The target is the CS domain of the uncharacterized rice protein OsI_027940: SRHPEVKWAQRIDKVYITVQLADAKDAKVNLEPEGVFSFSATAGTDGNLYESKLELNDKVNVEESKISVGVRSIFCIVEKAEAKWWKKLV

The starting antibody Fv, numbered sequentially along its heavy (H:) and light (L:) chains, is: VH: QVQLVQSGAEVKKPGSSVKVSCKASGGTLSFLPISWVRQAPGQGLEYLGYIATLSGTARYNQKFKGRVTITADKSTSTAYMELSSLRSEDTAVYYCARGPDDTISPYLLYYWGQGTMVTVSS VL: DVVMTQSPLSLPVTLGQPASISCRSSQSLLNSNGYTYLYWFQQRPGQSPRRLIYKVSNRDSGVPDRFSGSGSGTDFTLKISRVEAEDVGVYYCMQEDLYSATFGQGTKLEIK

This is the structural model for those sequences.
Amino acid sequence: SRHPEVKWAQRIDKVYITVQLADAKDAKVNLEPEGVFSFSATAGTDGNLYESKLELNDKVNVEESKISVGVRSIFCIVEKAEAKWWKKLV
Amino acid sequence: QVQLVQSGAEVKKPGSSVKVSCKASGGTLSFLPISWVRQAPGQGLEYLGYIATLSGTARYNQKFKGRVTITADKSTSTAYMELSSLRSEDTAVYYCARGPDDTISPYLLYYWGQGTMVTVSS
Amino acid sequence: DVVMTQSPLSLPVTLGQPASISCRSSQSLLNSNGYTYLYWFQQRPGQSPRRLIYKVSNRDSGVPDRFSGSGSGTDFTLKISRVEAEDVGVYYCMQEDLYSATFGQGTKLEIK
């Protein structure tokens, strides 16, 4: 499988994750309280499988986190379990 | 639309095992985490556990730990719940459920399967 | 484990009158993050459960505004301002702490 480019930004209480994958099909996203983010989809004219697994900096609040699938990307707003600045995403 | 379609009713003997399937389809996101809930005849709802369907990590209600195994097959978008060492009190309708399309929490229990009746009798 | 206790267990109500269902937890449901994960479900006869209320007081889409949830700490209430025939069924509260979940025993609502 291939690994899509992932961009991110943060606020004190949230992390914004963008999986840069246009026209993703059969997209699957999981988030676990310990901070495990998992992604899978097919995309491109060849229908290649793209996968990503990120062990995030800290624990997250899955109940308050949100996902949307757009034409150009999959966007995730991840609620941090504790409001603090992360030094890095993973 | 999001659908959770479960396998058919089963009749089992005490001491055996049962494995119930739940196939997810539809919606913007496929195969979000799946929870399992059961309901004995004339009784209330009882939470069994859930699975993070991509990683395969499952969490169980401690009451059932050791007897319940929840698994997922992401290639078929199907979750499974297996209950071993069946007793008559395990007779129940077993449901799978998942959250709305814009959330990833297993506990939101917004979409429900049709239920699978499991009868344990001698 | 958190124990959820509902009262009453059986609730006969005159059509058009209000109904109130209580749900009590064995420990506070207020998380350190300020959120309370308390839900209400309705199960009509012969059907799968349907979620009505999430996070104490938020109605799901399509749930009539005659349903309302309230409460904090250990005490929570589901109210129906005017009971209609379609409201017959069993109502469950549920709590979760991001790792496990428990239901109350259920309250059977009937028209008398």

Every structure and binding change here is a computer prediction, not a measurement.

What does H:Leu29Ile + H:Leu32Tyr do?

Result: The modelled interaction is about the same, so the starting design remains the template, our running best. H:Ile29 still touches target Ala27 and Val69 but loses Ile67, while position 32 only grazes the target with either side chain.

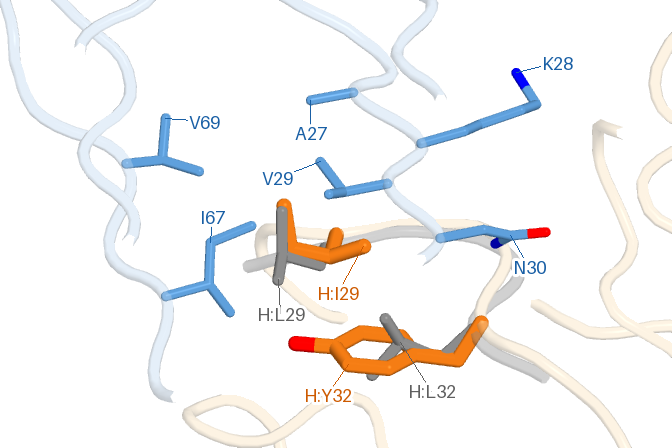
H:Leu29Ile + H:Leu32Tyr, old side chains gray and new ones orange, with target Ala27, Ile67 and Val69 in blue. In every panel, a dashed line is a polar contact in that particular model; some don't hold up in repeat predictions, and the text doesn't count them.

How about H:Ala52Gln + L:Tyr99Arg?

Result: The score hardly moves. Glutamine rests against target Glu32 as alanine did, and L:Arg99 gives up the tyrosine's contact with target Pro33, apparently a dispensable one.

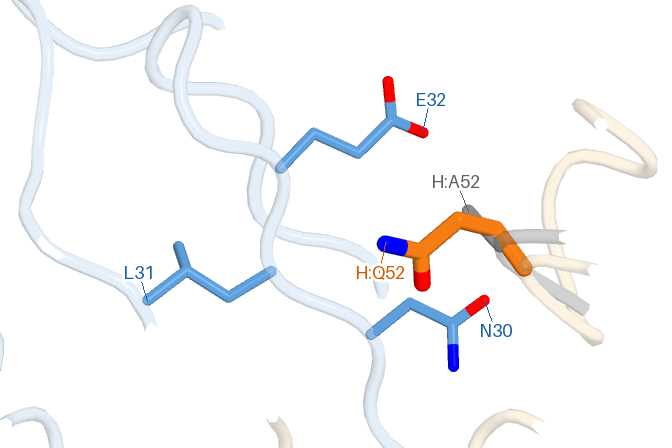
H:Ala52Gln beside target Asn30, Leu31 and Glu32.

What follows from H:Leu54Pro + L:Leu98Gly?

Result: The variant ties with the template. However, it docks differently, with H:Pro54 far from the leucine's site around target Asn30, so the tie says little about what that site tolerates.

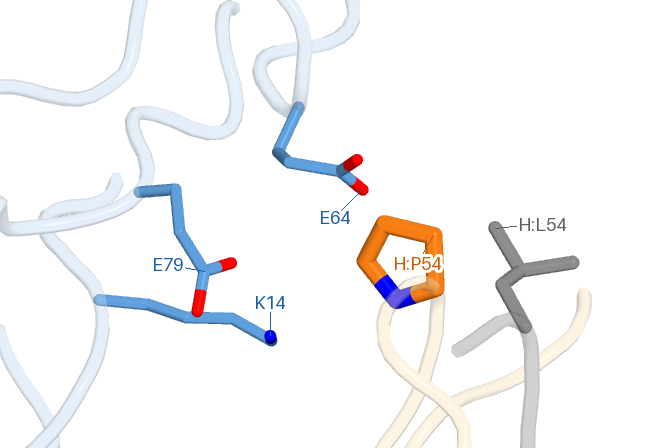
H:Leu54Pro near target Lys14, Glu64 and Glu79, with the template overlaid on the variant's pose.

And H:Leu54Thr + L:Tyr35His?

Result: The modelled interaction gets much weaker. H:Thr54 hydrogen-bonds to target Asn30 but lacks leucine's reach across Lys28, Val29 and Phe39. Since L:His35 still meets target Glu64, lost hydrophobic packing at position 54 is the likelier cause.

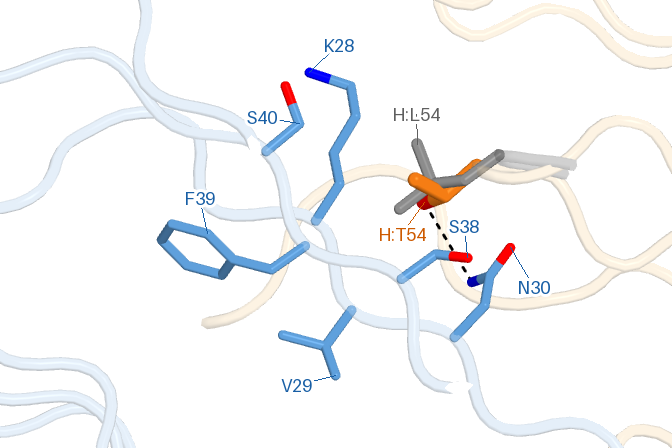
H:Leu54Thr with target Lys28, Asn30 and Phe39.

What happens with H:Ala52Glu + H:Tyr107Lys?

Result: It is far inferior by the score. No reliable pose emerges, though H:Ala52 sits against target Glu32 in the template, where another acid could be repelled.

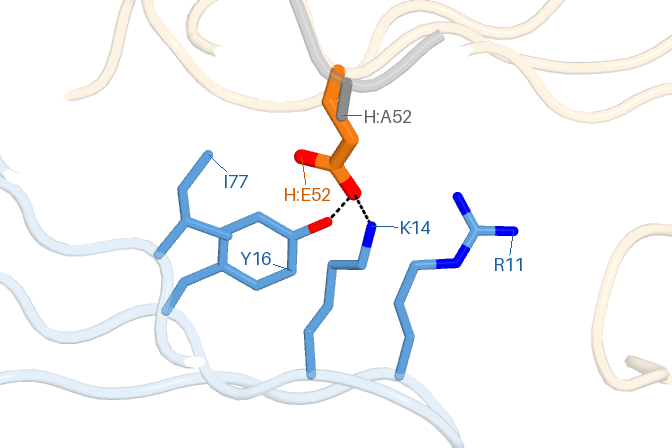
H:Ala52Glu in overlaid binders, near target Arg11, Lys14 and Tyr16.

How does H:Thr28Ser + H:Phe31Asp + H:Leu54Tyr fare?

Result: Predicted binding falls sharply, and the antibody's placement becomes uncertain. H:Phe31 and H:Leu54 both lie against target Lys28 in the template, and swapping in an acid and a bulky ring may spoil that fit.

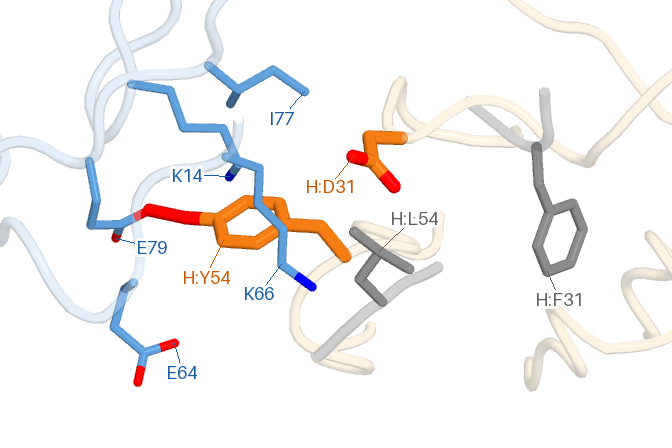
H:Leu54Tyr + H:Phe31Asp in overlaid binders, near target Lys14, Glu64 and Lys66.

What about H:Thr103Arg + L:Glu96Arg?

Result: The modelled interaction gets stronger, and this becomes the template. L:Glu96 held a negative charge beside target Glu63, and arginine turns that repulsion into a salt bridge. H:Arg103 adds a hydrogen bond to the Glu63 backbone, despite lying near positive target Lys66. Either mutation could contribute.

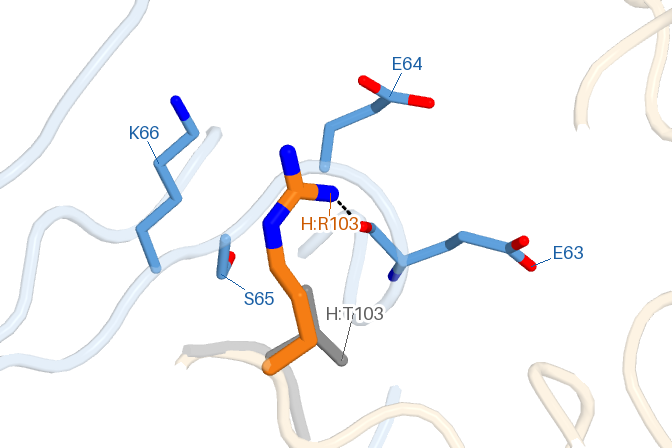
H:Thr103Arg alongside target Glu63 and Lys66.

Does H:Ile104Val + L:Leu98Gly change anything?

Result: The score is essentially level, so the template stays. The smaller valine keeps hydrophobic contact with target Leu31 and Ile67 and also meets Val29, while glycine lets go of target Pro33.

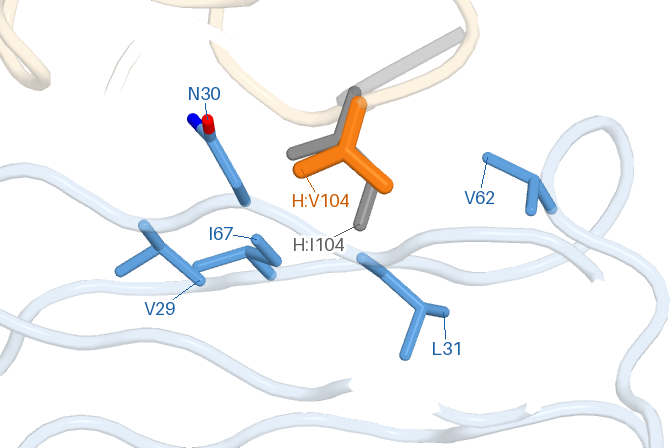
H:Ile104Val among target Val29, Leu31 and Ile67.

Where does H:Thr28Ser + H:Leu32Asn + H:Leu109Ile lead?

Result: It is slightly superior by the score and is carried forward. None of these positions has much target contact before or after. Nearby H:Ser30 gains packing against target Asp26, but the contacts offer no clear explanation.

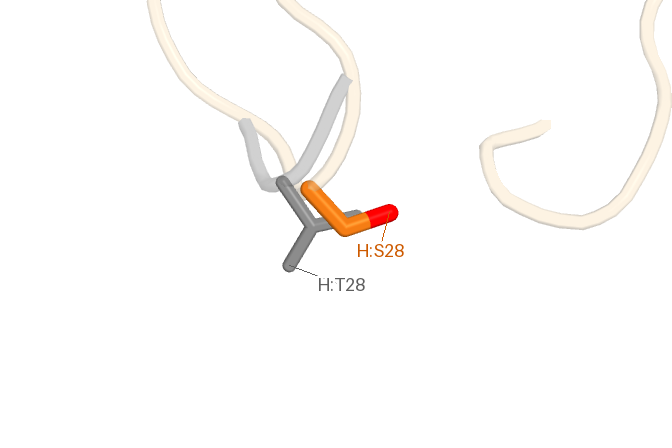
A close view of H:Thr28Ser.

What comes of H:Thr53Asn + H:Ser105Pro + H:Leu108Arg?

Result: The modelled interaction is far weaker, with no dependable pose. In the template, H:Thr53 hydrogen-bonds to target Asn30 and the other two residues touch target Glu63, so either patch may be disturbed.

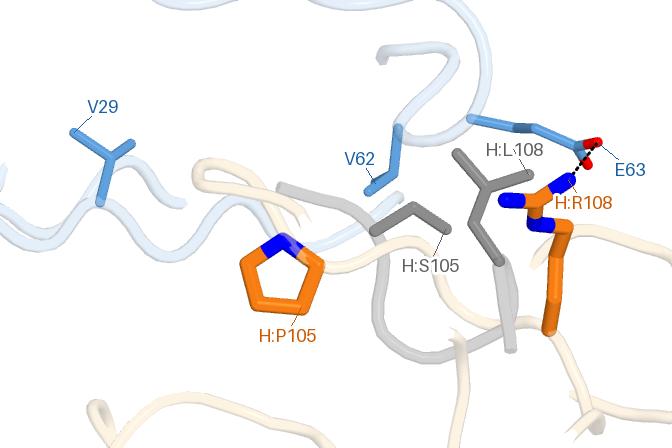
H:Ser105Pro + H:Leu108Arg near target Val62 and Glu63.

And H:Ile104Val + H:Ser105Asp?

Result: The modelled interaction gets slightly stronger, making this the template. The contacts do not explain why. H:Val104 retains only target Leu31, and H:Asp105, still against target Val62 and Glu63, brings like charges together.

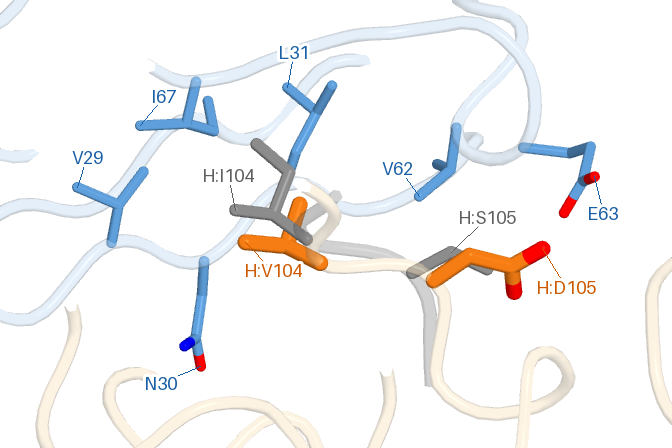
H:Ile104Val + H:Ser105Asp with target Leu31, Val62 and Glu63.

What is the effect of H:Leu29Ser + H:Asp105Arg + L:Arg96His?

Result: The variant is greatly inferior by the score. H:Ser29 hydrogen-bonds to target Ala27 but abandons the hydrophobic patch of Val29, Ile67 and Val69. H:Arg105 gains a salt bridge to target Glu63 as L:His96 loses one. The lost leucine packing is a plausible cause, though it is not isolated.

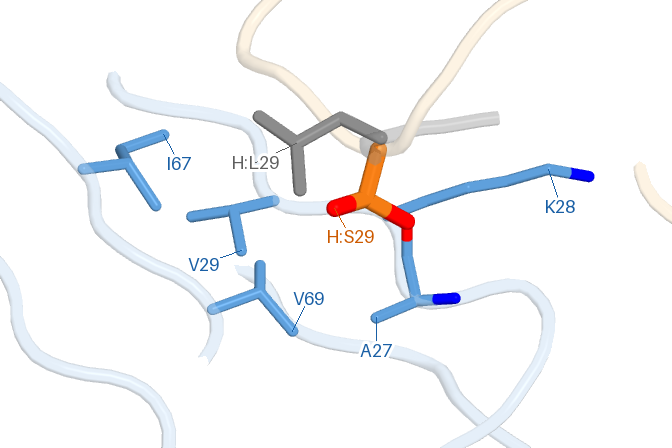
H:Leu29Ser beside target Ala27, Val29, Ile67 and Val69.

How does H:Arg103Val + H:Asp105Ser + L:Tyr35Asn compare?

Result: It roughly matches the template and is not kept. The arginine's bond to the target Glu63 backbone disappears, but H:Ser105 and L:Asn35 hydrogen-bond to target Glu63 and Glu64 respectively, and H:Asp102 pairs with target Lys66. These exchanges may cancel out.

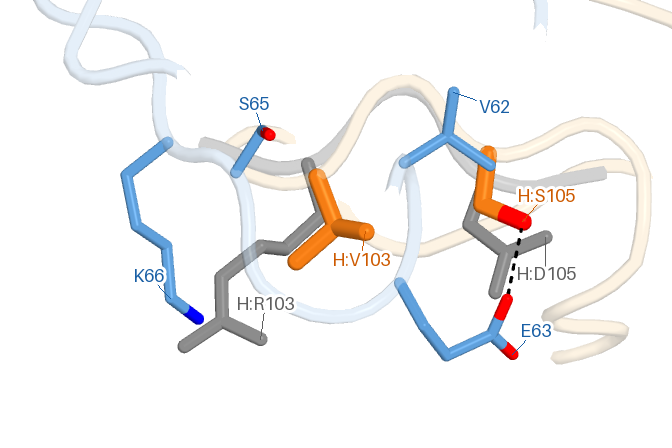
H:Arg103Val + H:Asp105Ser near target Glu63 and Lys66.

What about H:Thr53Asn + L:Leu98Tyr?

Result: Predicted binding is much weaker, and no trustworthy pose is found. L:Leu98 only brushes target Pro33 in the template. Both variants containing H:Asn53 fare badly, which suggests, without proving, that threonine's fit to target Asn30 matters.

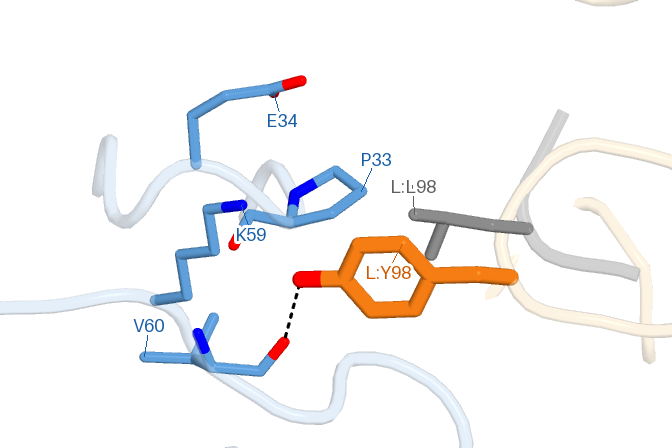
L:Leu98Tyr with target Pro33 and Glu34.

What does H:Asp102Leu + H:Arg103Val bring?

Result: The modelled interaction weakens greatly. H:Leu102 keeps the backbone hydrogen bond to target Ile67, but H:Val103 loses hold of target Glu63 and Lys66. That valine was tolerated when H:Asp102 could form a salt bridge to Lys66, so losing both charged residues may be the problem.

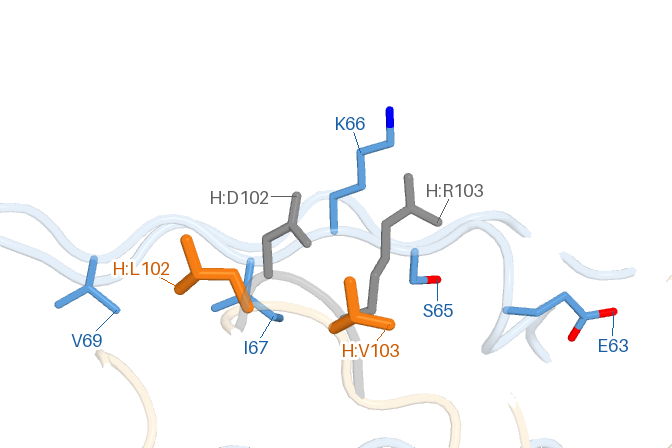
H:Asp102Leu + H:Arg103Val beside target Glu63, Lys66 and Ile67.

How does H:Ser30Asn + H:Asp105Ser do?

Result: There is no appreciable change in the score. H:Asn30 preserves hydrogen bonds to target Asp26 and the Ala27 backbone. H:Ser105 still touches target Val62 and Glu63, suggesting that aspartate is not essential there.

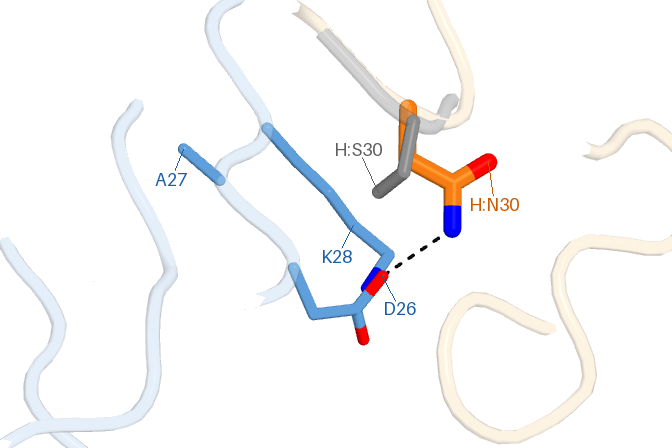
H:Ser30Asn next to target Asp26, Ala27 and Lys28.

And H:Leu54Pro + H:Arg103Thr?

Result: By the score, it is far inferior. Proline stays on the target's strands but loses the backbone hydrogen bond to Asn30, perhaps because it has no amide hydrogen to donate. H:Thr103 also gives up target Glu63 and Lys66, so the blame may be shared.

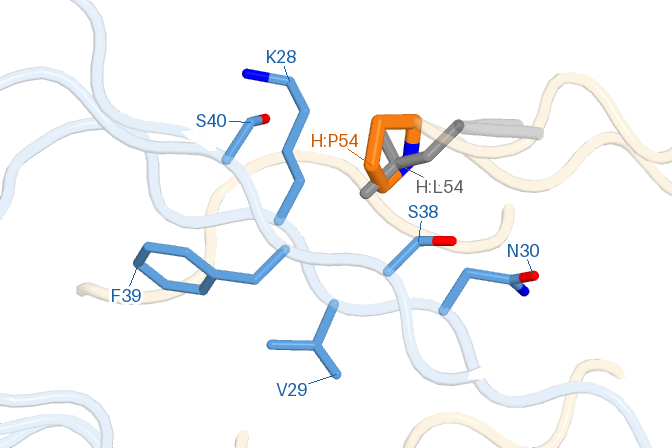
H:Leu54Pro with target Lys28, Asn30 and Phe39.

What happens with H:Pro33Ile + H:Asp105Arg + H:Leu108Tyr?

Result: The modelled interaction gets much weaker, and the pose shifts. H:Ile33 loses proline's packing against target Asn30, and H:Arg105 lands near target Lys66, where repulsion is possible. H:Tyr108 touches target Val62 and Glu63, apparently without compensating.

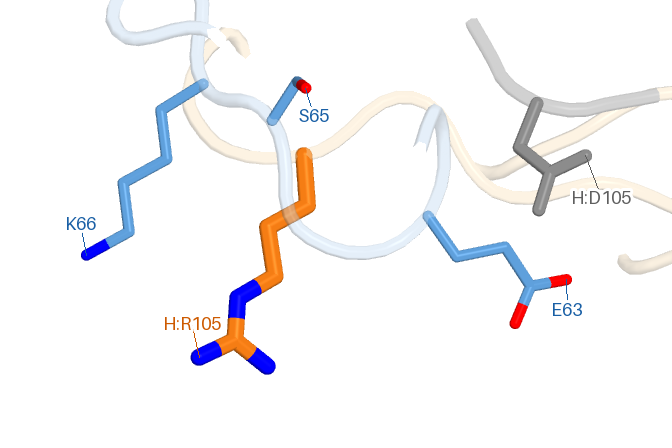
H:Asp105Arg in overlaid binders, near target Glu63, Ser65 and Lys66.

The best design, far superior to the start by the score, carries H:Thr28Ser + H:Leu32Asn + H:Thr103Arg + H:Ile104Val + H:Ser105Asp + H:Leu109Ile + L:Glu96Arg. Its sequence is: VH: QVQLVQSGAEVKKPGSSVKVSCKASGGSLSFNPISWVRQAPGQGLEYLGYIATLSGTARYNQKFKGRVTITADKSTSTAYMELSSLRSEDTAVYYCARGPDDRVDPYLIYYWGQGTMVTVSS VL: DVVMTQSPLSLPVTLGQPASISCRSSQSLLNSNGYTYLYWFQQRPGQSPRRLIYKVSNRDSGVPDRFSGSGSGTDFTLKISRVEAEDVGVYYCMQRDLYSATFGQGTKLEIK

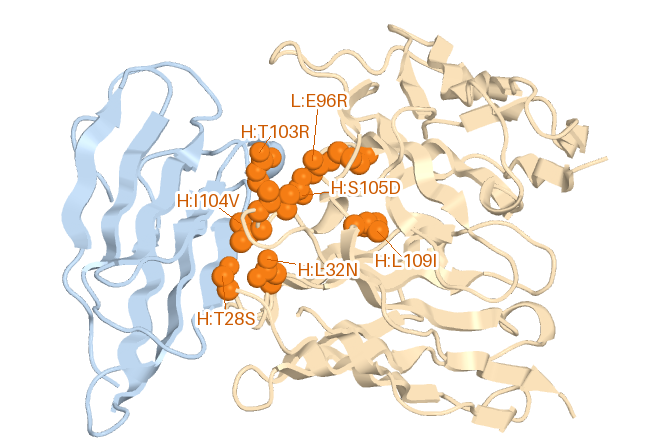
The final complex, target pale blue and binder pale orange, with mutated side chains as orange spheres.

What does this target want? With the caveat that no mutation is tested alone, the predictions favor leucine at H:29 for the hydrophobic patch of target Val29, Ile67 and Val69, and leucine at H:54 across the strands around Asn30, with H:Thr53 hydrogen-bonding beside it. They also favor complementary charges: L:Arg96 facing target Glu63, L:Lys55 facing Glu64, and at least one of H:Asp102 and H:Arg103 engaging the stretch from Glu63 to Lys66.

There appears to be room for isoleucine or valine at H:104, serine or aspartate at H:105, and serine or asparagine at H:30. The predictions argue against small polar replacements for the two leucines, asparagine at H:53, an acid at H:52, and arginine or proline at H:105.